# Side-chain changes in a minibinder against a CdiA-related protein

The surface covered by the binder comprises a strand near the target's N-terminus, an adjacent helix and several surrounding loops. The target is a tRNA nuclease CdiA C-terminal domain-containing protein from a Candidatus Saccharibacteria bacterium, possibly just one domain of it. All structures and binding effects here are model predictions, not experimental observations.

Target sequence: MKNVSSLQVIIPSNINPLPERHEVSAAQIMASFFRSDVEFVVRDTYKSPDLKIGDDFWEIKSPTGMGKRNIERQLQLAMKQSSNIILDARRSKIHISKVRSQLSYQAALTKGLRRLVLITKTGKVEVIK

Starting binder, 63 residues: MSEEERHRLRREAQVRALLLAASEELAAAPDPDGAPYPGRLRLVSSGPDYFRFDLEEELAELQ

The model cannot place this starting binder reliably. Each step modifies the best design so far, called the incumbent, and is compared with it. Residues belong to the binder unless labelled as the target's.

## 1. P32→G, R52→K and E56→R

Together, these changes leave predicted affinity about level. K52, in the second strand, lies against target Q8, while its strand neighbour R56 and the loop residue G32 find no lasting partner. The starting design remains the incumbent.

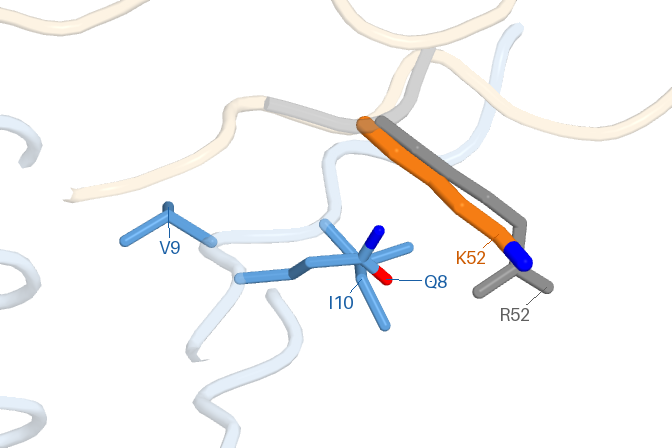
R52→K beside target Q8, V9 and I10, with the old side chain gray, the new one orange and target residues blue. These views use one predicted model apiece and draw its polar contacts as dashes; the text goes by what most predictions agree on, which may be fewer bonds.

## 2. S23→N

This helix change brings a predicted gain and is carried forward. N23 hydrogen-bonds to target Q28. Asparagine reaches farther than serine and can both donate and accept hydrogen bonds, which plausibly helps settle the binder against the target helix.

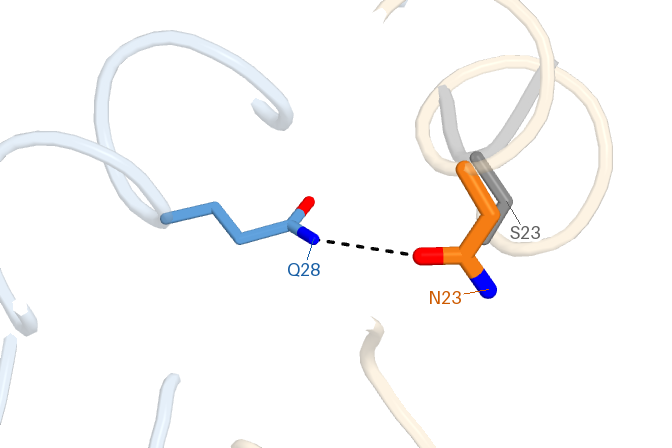
S23→N with target Q28.

## 3. L41→S

Predicted affinity is essentially unchanged, and L41 stays. In the first strand, leucine touches target V9 and Q28, whereas serine hydrogen-bonds to the glutamine. E57 also loses its hydrogen bond to target S32. The new polar contact may roughly offset these losses.

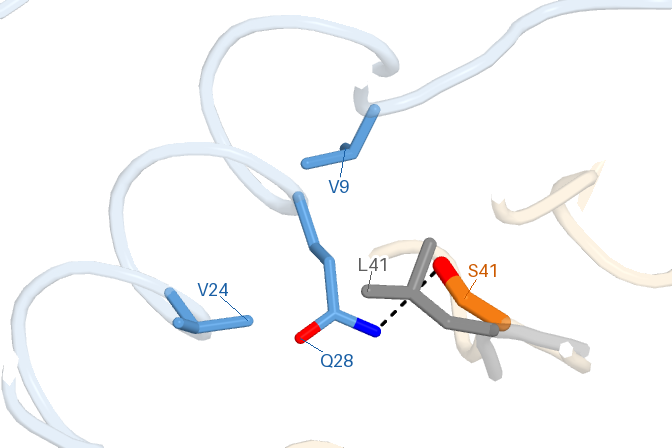
L41→S with target V9, V24 and Q28.

## 4. E25→P

The result is a predicted loss, so E25 is retained. This helix glutamate touches target H22, hydrogen-bonds to target S25 and forms a salt bridge with target R90. Proline only grazes target R21 and may distort the helix, consistent with L26 moving from target S25 and Q28 to target H22 and R90.

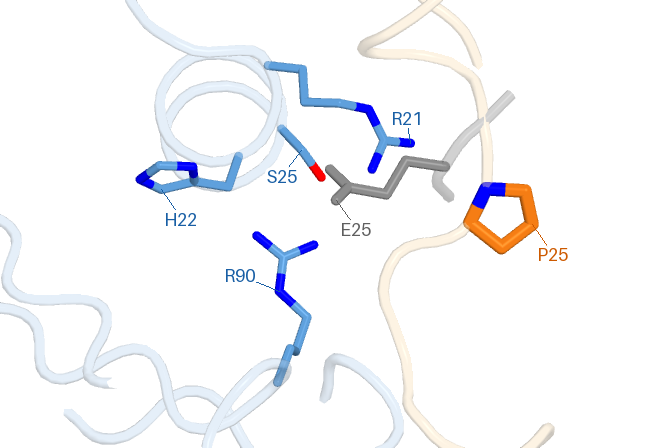
E25→P with target R21, H22, S25 and R90.

## 5. E61→Q

By the model, this design is more likely to bind, and it becomes the incumbent. Neither residue at this loop position holds a steady target contact. Elsewhere, E25 leaves target H22 and E57 loses its hydrogen bond to target S32. The contacts do not explain the gain.

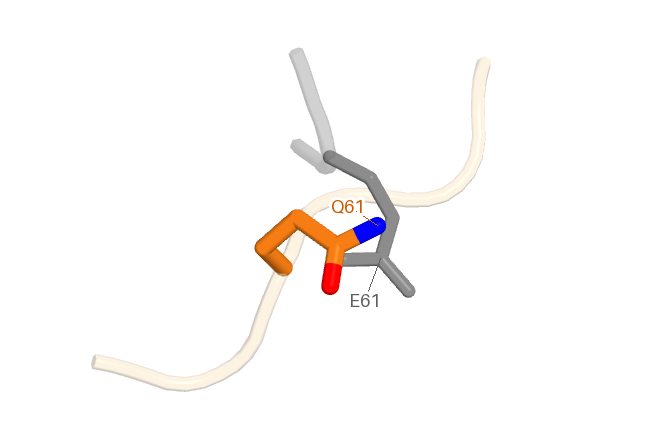
E61→Q, with no target residue near enough to draw.

## 6. F51→I

Predicted affinity is much lower, and the change is dropped. Both residues in this second-strand position pair with the backbone of target I11 and touch target S13. Nearby D49 loses a backbone hydrogen bond to target S13, but that hardly explains so large a drop.

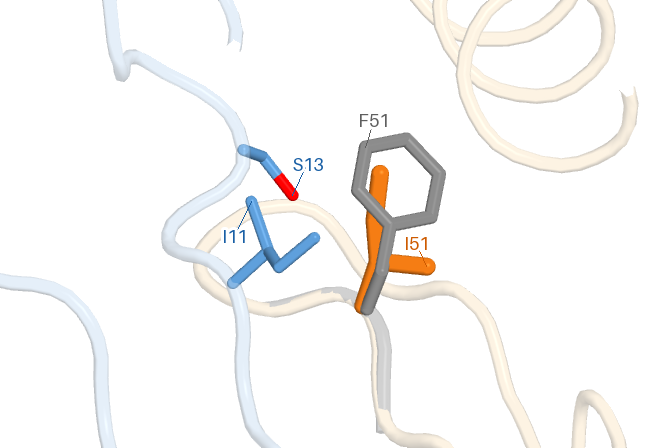
F51→I with target I11 and S13.

## 7. R52→E and E57→A

The pair gives a predicted loss and is discarded. In the second strand, R52 hydrogen-bonds to target Q8 and lies along target I10, while E57 forms a salt bridge with target R35. Neither replacement keeps a steady contact. The binder shifts, and the bond from N23 to target Q28 breaks. Either change could be responsible.

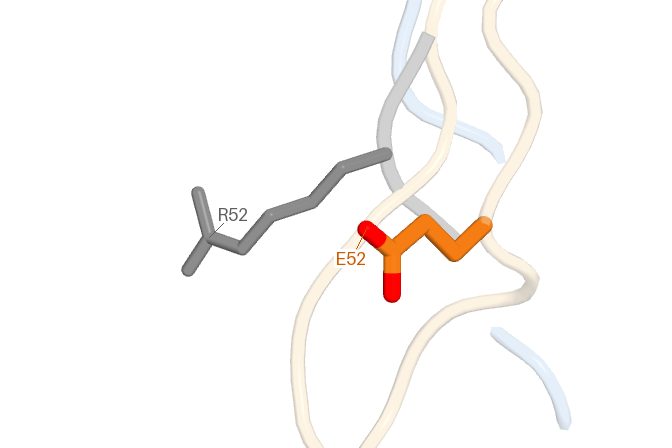
R52→E, with the old binder overlaid on the new pose and no target residue near enough to draw.

## 8. D54→V and E57→P

The model rates this design less likely to bind, so the incumbent stands. D54, in the second strand, touches target S6 and hydrogen-bonds to target Q8; valine merely brushes that stretch. P57 meets target S5 but cannot form the salt bridge with target R35. Nonpolar residues seem a poor match for these polar partners, although their separate effects are unknown.

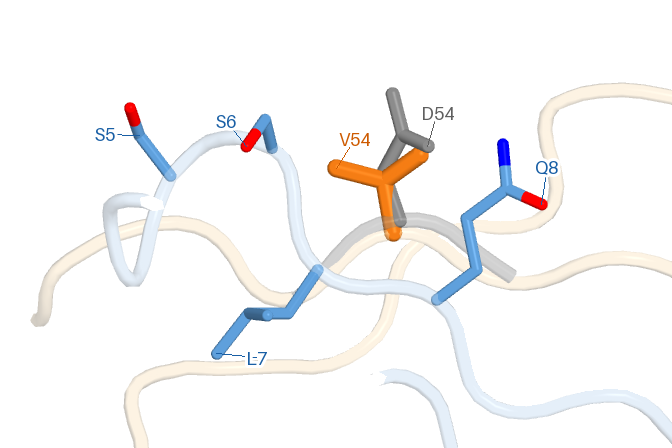
D54→V with target S5, S6, L7 and Q8.

## 9. H7→R

There is no appreciable predicted effect, and H7 stays. Neither side chain at this early helix position steadily engages the target. A new contact between A35 and target K124 brings no evident benefit.

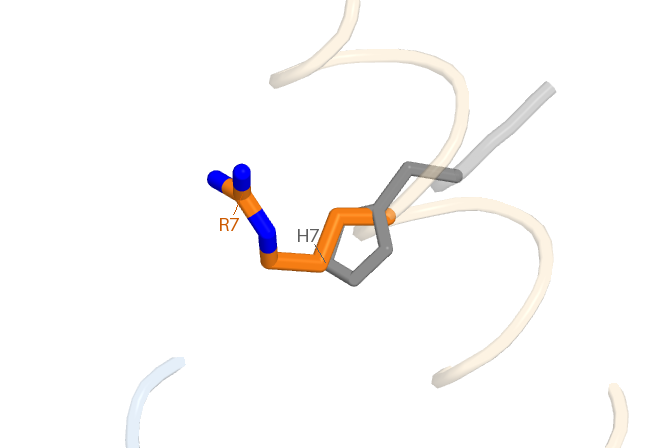
H7→R, with no target residue near enough to draw.

## 10. Q14→E, A29→E and P36→N

Predicted affinity is higher, and all three changes are kept. In the helix, E29 forms a salt bridge with target R90 where alanine had no steady partner, while E14 makes less contact with target L18 than glutamine did. In the loop, N36 hydrogen-bonds to target T122, including its backbone, and rests against target G123 and K124, all contacts that proline lacked. The new polar pairings are plausible contributors, but neither is tested alone.

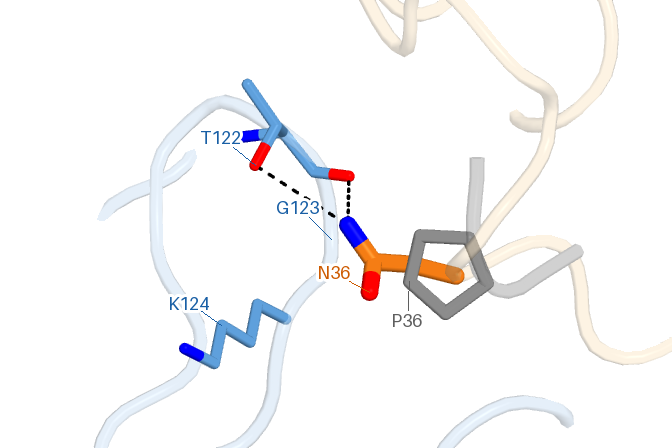
P36→N with target T122, G123 and K124.

## 11. L19→V and F51→I

This combination yields a predicted gain and becomes the incumbent. V19, in the helix, lightly touches target I11 and V24, where leucine had no steady contact. I51 keeps the backbone pairing with target I11. V15 now reaches target I11 and Y50 hydrogen-bonds to target E39, although the salt bridge from E25 to target R90 is among the contacts lost.

The D49 bond lost in step 6 is lost here too. The opposite outcomes suggest that I51 depends on its surroundings, perhaps on V19, though the changes from step 10 are also present.

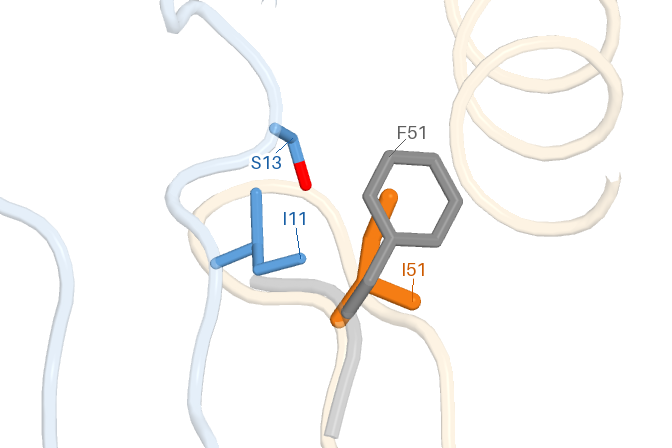
F51→I with target I11 and S13.

## 12. F53→L, L55→H and E57→D

A large predicted loss follows, and none of these second-strand changes is kept. L53 preserves the backbone pairing with target V9. H55 hydrogen-bonds to target Q28 but gives up leucine's backbone pairing with target L7 and its contacts with target L7 and S32. The shorter D57 misses target R35. N23 and E29 also lose their bonds to target Q28 and R90, suggesting a disturbance that extends beyond the strand.

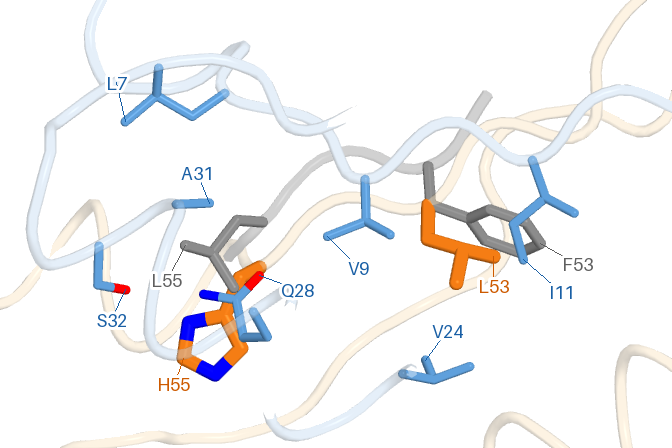
L55→H and F53→L with target L7, V9, I11, V24, Q28, A31 and S32.

## 13. V15→L, A22→S and N36→Q

Predicted affinity is lower, leaving the incumbent in place. In the helix, L15 extends its contacts from target I11 to target I15 and L18, and S22 adds hydrogen bonds to target Q28 and the backbone of target S25. However, Q36 loses the loop's hold on target T122 to K124, and E29 parts from target R90. These losses may outweigh the additions.

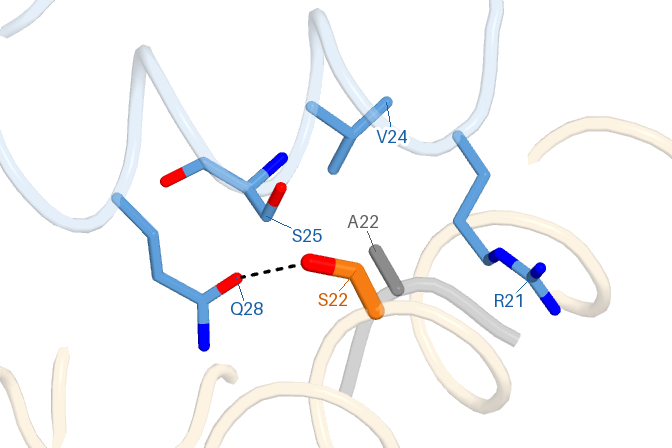
A22→S with target R21, V24, S25 and Q28.

## 14. A17→R

The model sees little difference in the likelihood of binding, so A17 remains. Neither residue at this helix position has a lasting target partner. E14 settles against target L18 without apparent benefit.

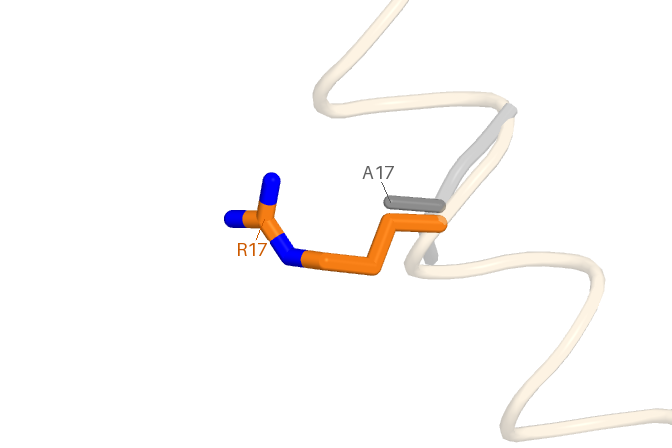
A17→R, with no target residue near enough to draw.

## 15. D49→Q and L55→V

The design is far less likely to bind, by the model, and is set aside. Q49, in a loop, keeps the backbone pairing with target S13, and V55 keeps that with target L7. The shorter valine no longer reaches target S32, however, and hydrogen bonds from N23, E25 and N36 to the target disappear. As in step 12, leucine may fit best between the target's strand and helix, but neither step isolates it.

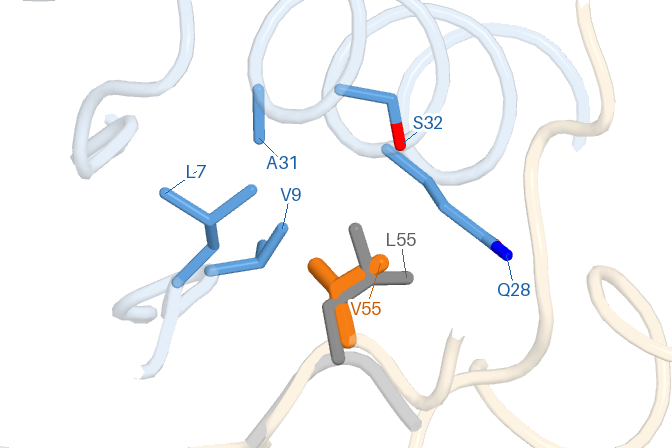
L55→V with target L7, V9, Q28, A31 and S32.

## 16. P30→I and E58→G

These two loop changes produce a predicted gain and are carried forward. P30 only skims target K121 and T122, whereas I30 sits against target T122 and G123. Position 58 has no steady contact before or after. The closer nonpolar fit may account for the gain, despite E25 and N36 each losing a hydrogen bond, but a contribution from G58 cannot be excluded.

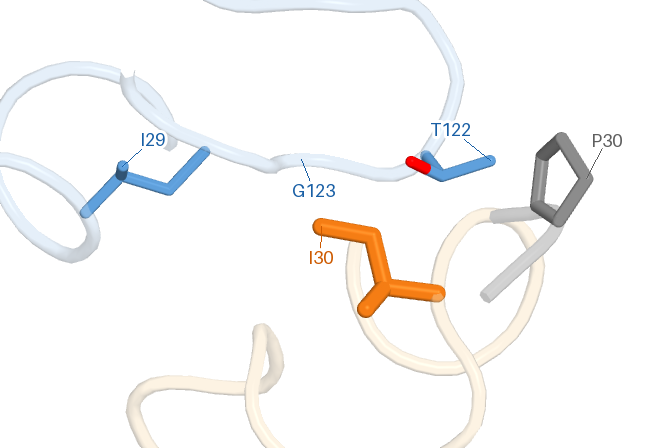
P30→I with target I29, T122 and G123, with the old binder overlaid on the new pose.

## 17. R11→L and E25→K

Predicted affinity is sharply lower, and both helix changes are rejected. R11 hydrogen-bonds to the backbone of target I15 and touches target L18; leucine meets target N14 and I15 but has no side-chain donor. K25 still touches target R21, yet brings positive charge near that arginine and target R90. Either change may unsettle the interface, as N23, E29 and N36 all lose polar contacts.

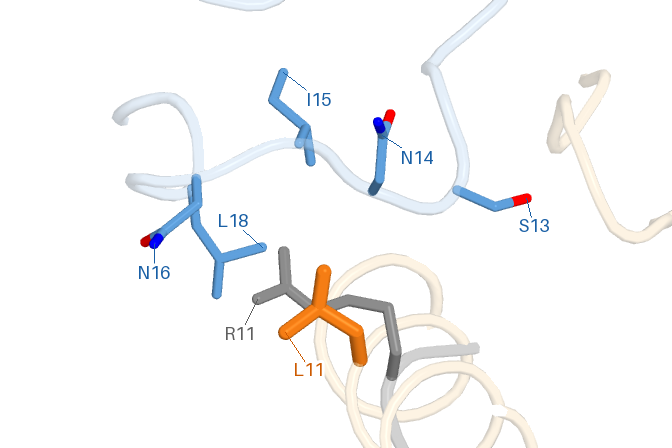
R11→L with target S13, N14, I15, N16 and L18.

## 18. L26→E

This single helix change causes a large predicted loss, and L26 stays. Leucine lies against target S25 and Q28. Glutamate hydrogen-bonds to the serine but leaves the glutamine, while N23, E29 and I30 lose their contacts with target Q28, R90 and T122, respectively. A charge in place of this nonpolar contact probably unseats the end of the helix.

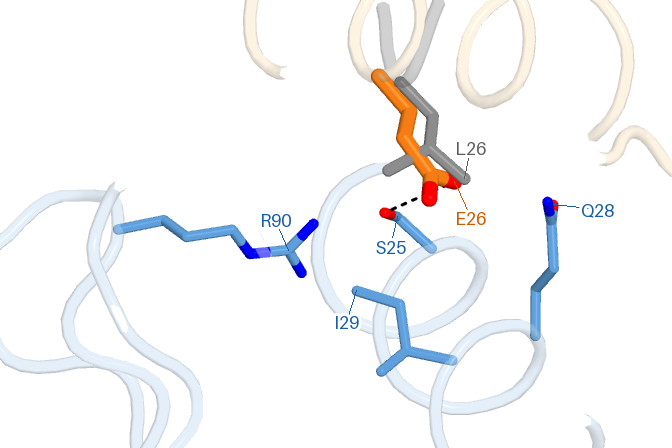
L26→E with target S25, Q28, I29 and R90.

## The best design and what the target favors

The best design is the incumbent from step 16. It carries Q14→E, L19→V, S23→N, A29→E, P30→I, P36→N, F51→I, E58→G and E61→Q. The model places it confidently and rates it far more likely to bind than the starting design.

Final binder: MSEEERHRLRREAEVRALVLAANEELAAEIDPDGANYPGRLRLVSSGPDYIRFDLEEGLAQLQ

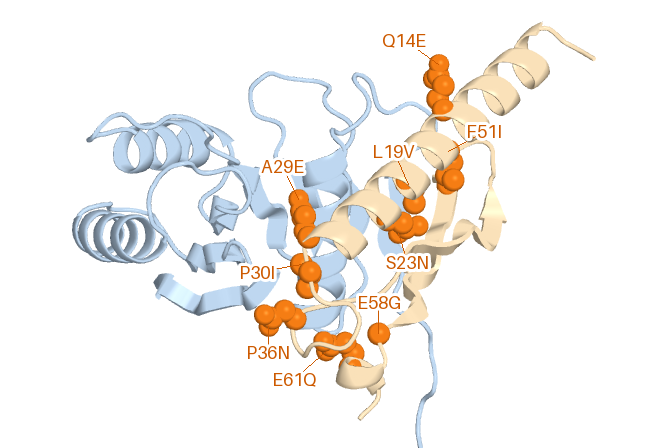
The final complex, with the target pale blue, the binder pale orange and side chains that differ from the start as orange spheres.

The predictions favor a binder strand whose backbone at positions 51, 53 and 55 pairs with target I11, V9 and L7. Hydrophobic side chains suit these positions, although the choice at 51 depends on context. Charged R52, D54 and E57 serve the polar partners, target Q8 and R35.

On the binder helix, single changes support an amide at 23 for target Q28 and leucine at 26 for target S25 and Q28. Evidence from combined changes also favors R11 for the backbone of target I15, an acid at 29 for target R90, and isoleucine at 30 with asparagine at 36 for target T122 to K124.

The predictions argue against proline at 25, glutamate at 26 and, less directly, replacing L55 or E57. Above all, they favor preserving the bond between N23 and target Q28, since every design that loses it has lower predicted affinity, even when new contacts form elsewhere.